# Nanobody replacements at the strand and helix of a MoaD/ThiS family protein

The binder covered a surface formed by a strand, a helix and the loop between them on a MoaD/ThiS family protein from Desulfarculaceae. It was a 122-residue nanobody, numbered here sequentially rather than by an antibody convention.

Target: MRVELSQAFEKAAGVPCLDISLPGPVSLRELLELLARERAFFAKYLSYQDDALLGAHLSVFCAGRLLKLDDAVDDGDTVKLFLPVTGG

Starting nanobody: QVQLQESGGGLVQAGGSLRLSCAASGNTSSIFSMGWYRQAPGKEREFVASIFRGGYTRYADSVKGRFTISRDNAKNTVYLQMNSLKPEDTAVYYCAVYIYSSGGTIILTPYWGQGTQVTVSS

The nanobody's CDR3 paired with the target strand at Asp19 and Ser21 and also touched Pro23 and the helix at Leu34, Arg37 and Glu38. CDR1 and CDR2 lay along that helix, between target Arg29 and Arg37. All structures and binding effects described here were computed, and none was measured in a laboratory. Each design carried one replacement in the nanobody and was compared with the template, the best sequence up to that point.

## Ile106Lys

Ile106 in CDR3 formed backbone hydrogen bonds with target Asp19 and Ser21 and rested against Ile20 and Glu38. Benchmarked against the template, the Ile106Lys variant ranked far lower for predicted binding. No reliable complex emerged. Despite the nearby acids, lysine probably suited this position poorly, lacking the branched, nonpolar shape that favors a strand and covers target Ile20.

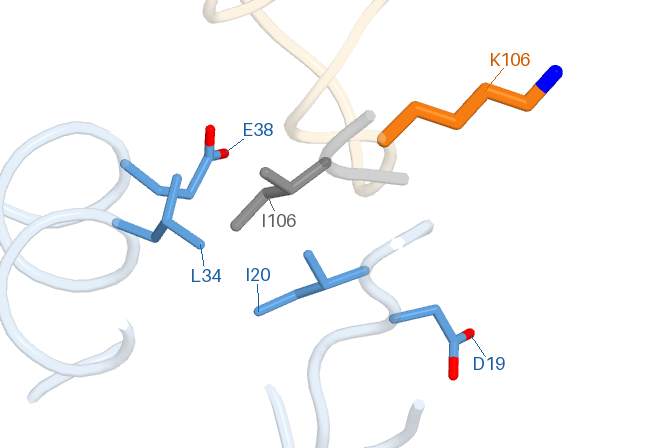
Ile106Lys beside target Asp19, Ile20, Leu34 and Glu38, with the old side chain gray, the new one orange and target residues blue. These views use one predicted model apiece and draw its polar contacts as dashes; some don't hold up in repeat predictions, and the text doesn't count them.

## Leu108Met

Leu108 continued the CDR3 backbone pairing at target Ser21 and contacted Pro23 and Leu34. The binder bearing Leu108Met was predicted to engage the target less tightly than the template did. Its placement was uncertain. Methionine is also hydrophobic, so the loss suggested a need for leucine's branched shape.

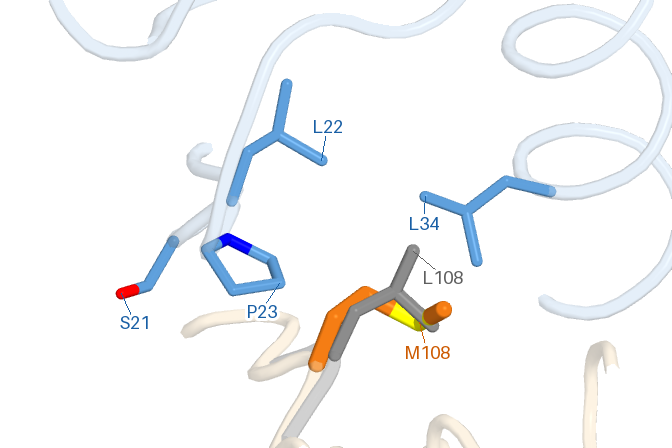
Leu108Met with target Ser21, Leu22, Pro23 and Leu34.

## Ser29Ala

Ser29 in CDR1 made a backbone hydrogen bond to target Arg37. The sequence containing Ser29Ala bound with about the same tightness in the model, and the template was kept. Ala29 only grazed Arg37, suggesting that neither the hydroxyl nor that hydrogen bond contributed much.

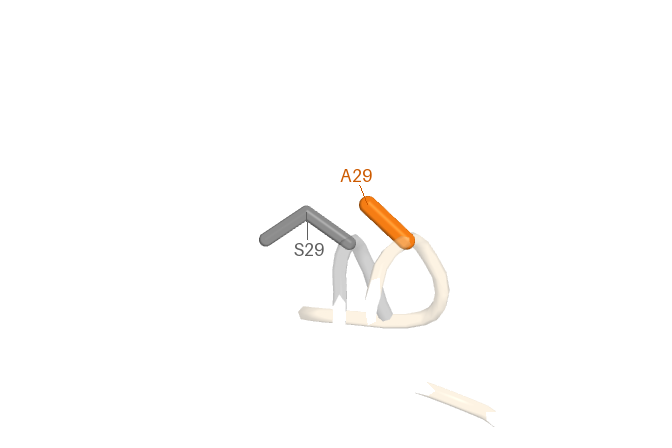
Ser29Ala, with no target residue near enough to be drawn.

## Tyr100Glu

Tyr100 in CDR3 lay against target Leu34 and Arg37 and hydrogen-bonded to Glu38. Relative to the template, Tyr100Glu ranked far lower for computed binding. The variant had no dependable docked position. Losing the ring presumably uncovered the helix, and a carboxylate beside target Glu38 may have added repulsion.

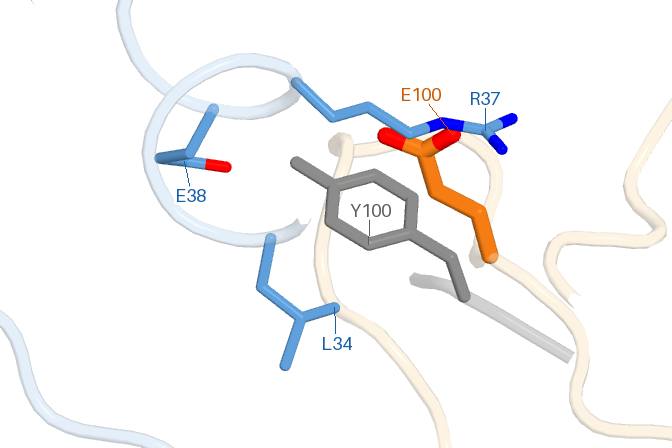
Tyr100Glu laid onto the earlier design's pose, with target Leu34, Arg37 and Glu38.

## Phe52Tyr

Phe52 in CDR2 leaned on target Glu30. The binder bearing Phe52Tyr was expected to engage the target about as tightly as the template did, and was not carried forward. Tyr52 kept the contact and added a hydrogen bond to Glu30, which may merely have substituted for bonds to water.

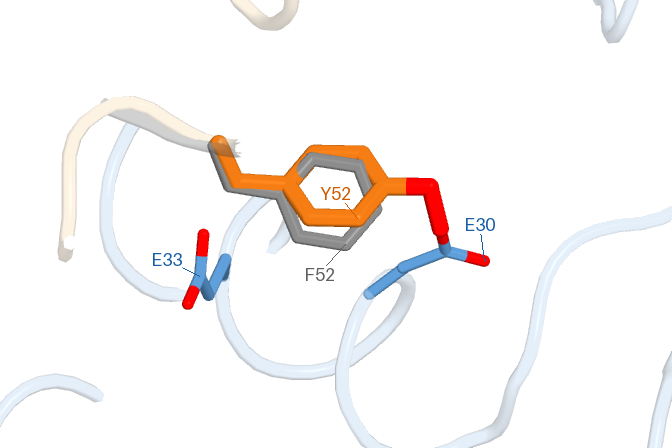
Phe52Tyr with target Glu30 and Glu33.

## Thr105His

Thr105 in CDR3 sat against target Asp19 and Ile20. The sequence containing Thr105His was predicted to bind more tightly and became the template. His105 retained both neighbors and formed a hydrogen bond to target Ser21. Its larger, polar ring probably reached farther along the strand, helping to secure the paired backbones.

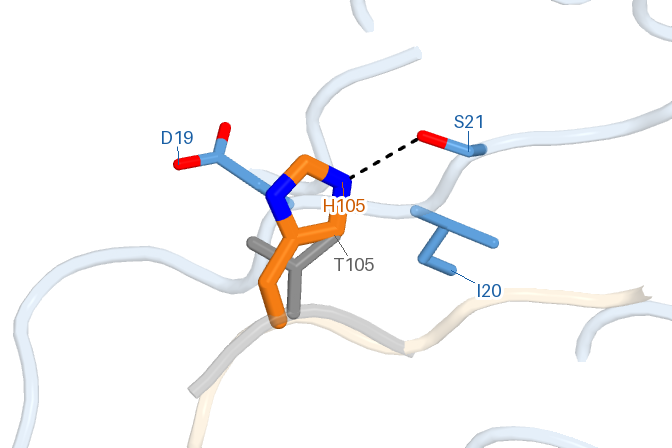
Thr105His with target Asp19, Ile20 and Ser21.

## Leu108Ser

In the new template, Leu108 touched target Leu22 as well as Pro23 and Leu34, and still paired with Ser21. Benchmarked against this template, Leu108Ser ranked far lower for modelled binding. The complex could not be placed reliably. Small, polar serine probably left the hydrophobic patch between strand and helix unfilled.

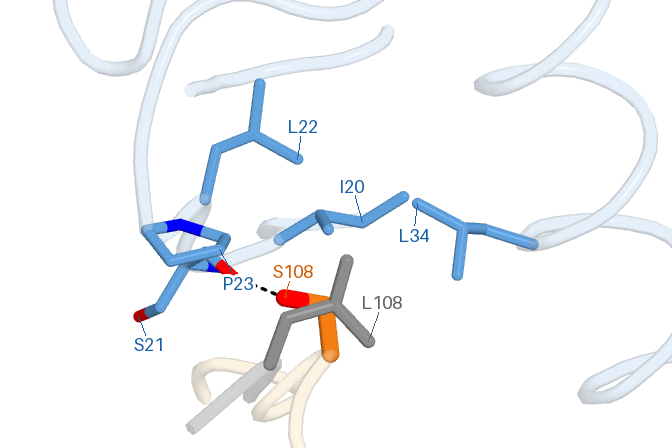
Leu108Ser with target Ile20, Ser21, Leu22, Pro23 and Leu34.

## Pro110Tyr

Pro110 in CDR3 rested on target Pro23. The binder bearing Pro110Tyr was predicted to engage the target far less tightly than the template did. No well-defined binding mode was found. Proline restricts the backbone and may have held the loop in shape, although crowding by the bulkier tyrosine was also plausible.

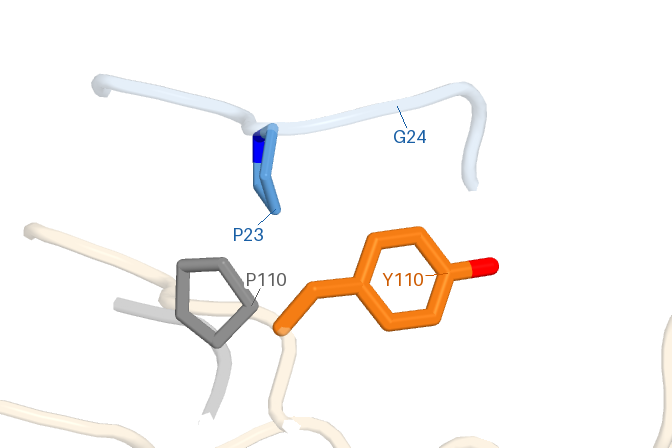
Pro110Tyr with target Pro23 and Gly24.

## Phe52Leu

Position 52 of the binder still held phenylalanine, in contact with target Glu30. The sequence containing Phe52Leu bound more tightly in the model and became the template, now carrying His105 and Leu52. Leu52 touched both Glu30 and Glu33, and binder Tyr56 gained contact with Glu30. Leucine may have fitted the aliphatic portions of these glutamates better than either aromatic ring did.

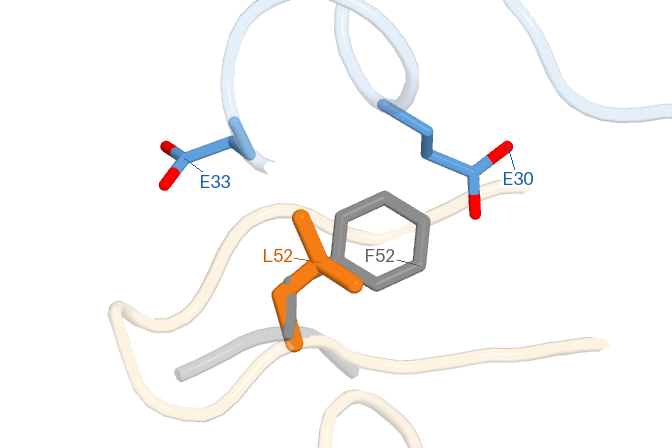
Phe52Leu with target Glu30 and Glu33.

## Leu108Gln

Leu108 remained against target Leu22, Pro23 and Leu34, with its backbone bonded to Ser21. Compared with the template, the Leu108Gln variant ranked far lower for predicted binding. Its position on the target was unresolved. Glutamine is close to leucine in size, so the likely difficulty was a polar amide among nonpolar neighbors.

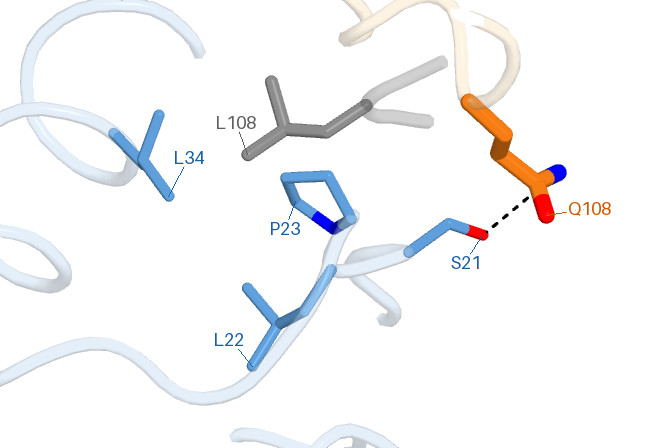
Leu108Gln with target Ser21, Leu22, Pro23 and Leu34.

## Arg58Val

Arg58 in CDR2 lay against target Glu30, formed a salt bridge with it and hydrogen-bonded to the backbone of Pro25. The binder bearing Arg58Val was expected to engage the target far less tightly than the template did. Val58 made no persistent target contact, and Glu30 lost binder Tyr56 as a neighbor while gaining Phe32. Valine had neither arginine's reach nor its charge, which probably accounted for the decline.

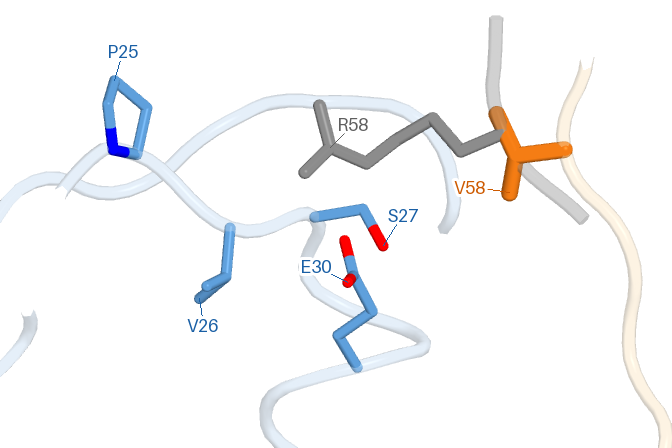
Arg58Val with target Pro25, Val26, Ser27 and Glu30.

## Tyr56Pro

Tyr56 in CDR2 hydrogen-bonded to target Ser27 and lay over Arg29 and Glu30. The sequence containing Tyr56Pro bound with essentially unchanged predicted tightness, so the template stood. Pro56 only brushed target Arg29 and Glu33, while binder Ile106 gained contact with Leu34. The contacts did not clearly explain this tolerance, though the tyrosine may have contributed less than it appeared to.

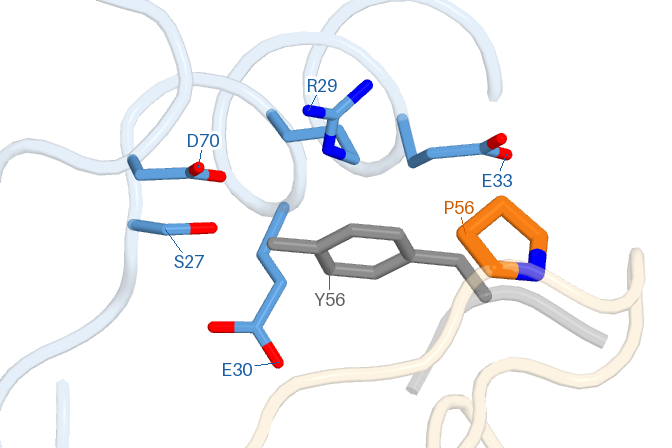
Tyr56Pro with target Ser27, Arg29, Glu30, Glu33 and Asp70.

## Tyr100Gln

Tyr100 still covered target Leu34 and Arg37 and hydrogen-bonded to Glu38. Benchmarked against the template, Tyr100Gln ranked far lower for computed binding. No trustworthy arrangement of the chains was obtained. Because neutral glutamine fared poorly just as glutamate had, the missing phenolic ring was a likelier explanation than charge alone.

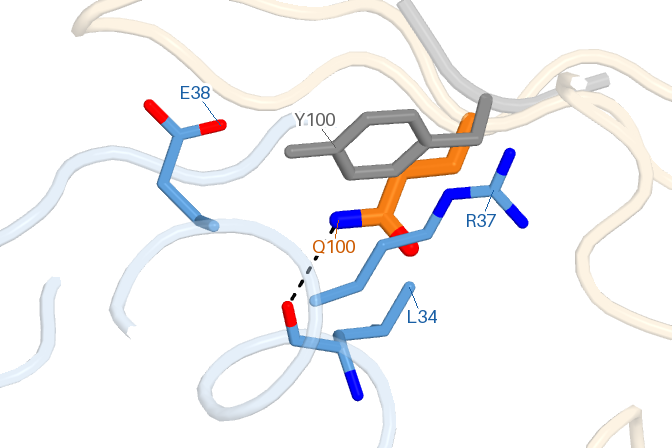
Tyr100Gln with target Leu34, Arg37 and Glu38.

## Ser50Arg

Ser50 in CDR2 formed a hydrogen bond with target Glu30. The binder bearing Ser50Arg was predicted to engage the target more tightly than the template did, and took its place, retaining Leu52 and His105. Arg50 lay along Glu30 and formed a salt bridge with it, while binder Ile106 came into contact with target Leu34. Another positive charge alongside binder Arg58 probably complemented this acidic part of the helix better than a hydroxyl had.

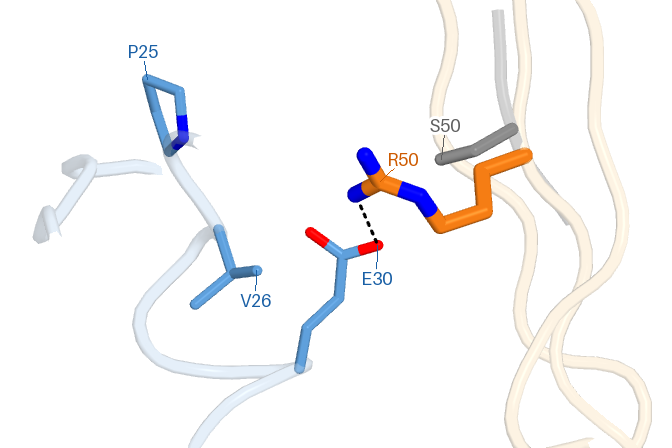
Ser50Arg with target Pro25, Val26 and Glu30.

## Ile106Val

Ile106 now contacted target Ile20, Leu34 and Glu38 while pairing with the backbone of Asp19 and Ser21. The sequence containing Ile106Val bound about as tightly in the model and was not adopted. Val106 preserved all these interactions. Unlike lysine, valine is nonpolar and beta-branched, properties that seemed to matter more than isoleucine's extra carbon.

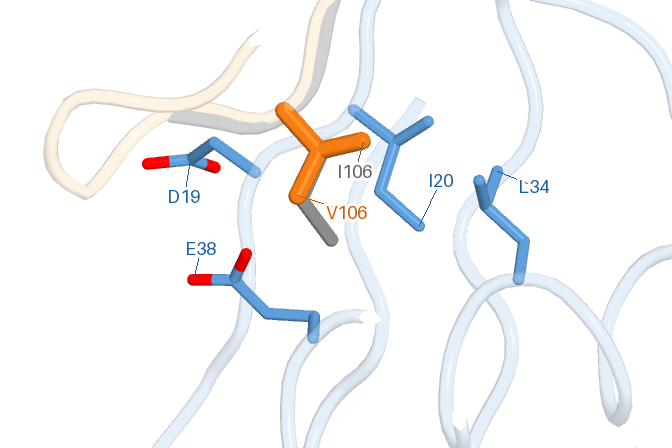
Ile106Val with target Asp19, Ile20, Leu34 and Glu38.

## Leu108Lys

Leu108 kept its backbone bond to target Ser21 and its contacts with Leu22, Pro23 and Leu34. Against the template, the Leu108Lys variant ranked far lower for predicted binding. The model gave no credible docking. Burying a charge here was probably costly, consistent with polar replacements at this position all faring worse than methionine.

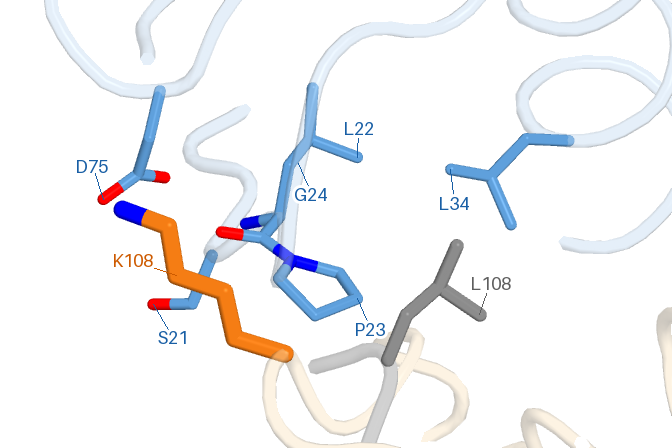
Leu108Lys laid onto the earlier design's pose, with target Ser21, Leu22, Pro23, Gly24, Leu34 and Asp75.

## Tyr98Asn

Tyr98 in CDR3 lay against target Pro23. The binder bearing Tyr98Asn was expected to engage the target about as tightly as the template did, and the template was retained. Asn98 made only marginal contact with Pro23. The ring may have been dispensable because binder Leu108 and Pro110 also covered that proline.

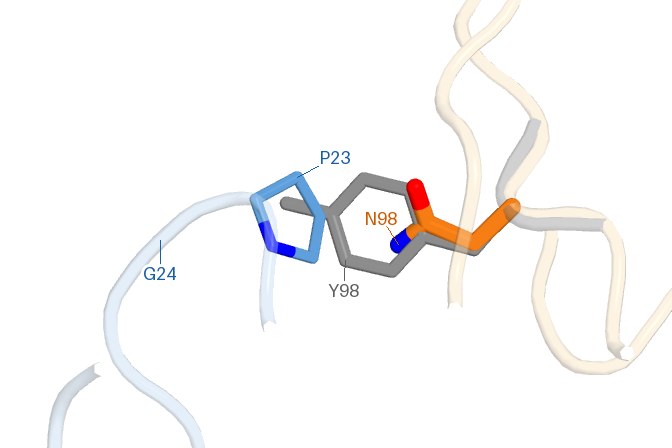
Tyr98Asn with target Pro23 and Gly24.

## Final design and preferences of the target

The best design was Ser50Arg + Phe52Leu + Thr105His. It ranked far above the starting nanobody for predicted binding, and its interface was modelled with confidence.

Final nanobody: QVQLQESGGGLVQAGGSLRLSCAASGNTSSIFSMGWYRQAPGKEREFVARILRGGYTRYADSVKGRFTISRDNAKNTVYLQMNSLKPEDTAVYYCAVYIYSSGGHIILTPYWGQGTQVTVSS

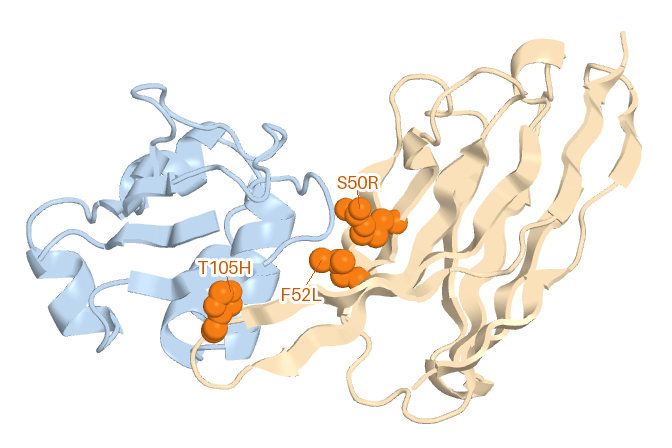
The whole final complex, with the target pale blue, the binder pale orange and side chains that differ from the start as orange spheres.

The predictions favored a CDR3 that paired with the target strand at Asp19 and Ser21 and covered the adjoining nonpolar surface. This called for isoleucine or valine at binder position 106, leucine at 108 against target Leu22, Pro23 and Leu34, and tyrosine at 100 across Leu34, Arg37 and Glu38. Histidine was preferred to threonine at binder position 105, and proline to tyrosine at 110.

Around target Glu30, the predictions favored arginines at binder positions 50 and 58, with leucine rather than an aromatic ring at 52. Binder positions 29, 56 and 98 each tolerated the one replacement tried. The changes to avoid, according to the predictions, were lysine at 106, polar or charged side chains and even methionine at 108, loss of the ring at 100, a bulky ring at 110, and removal of the salt bridge made by Arg58.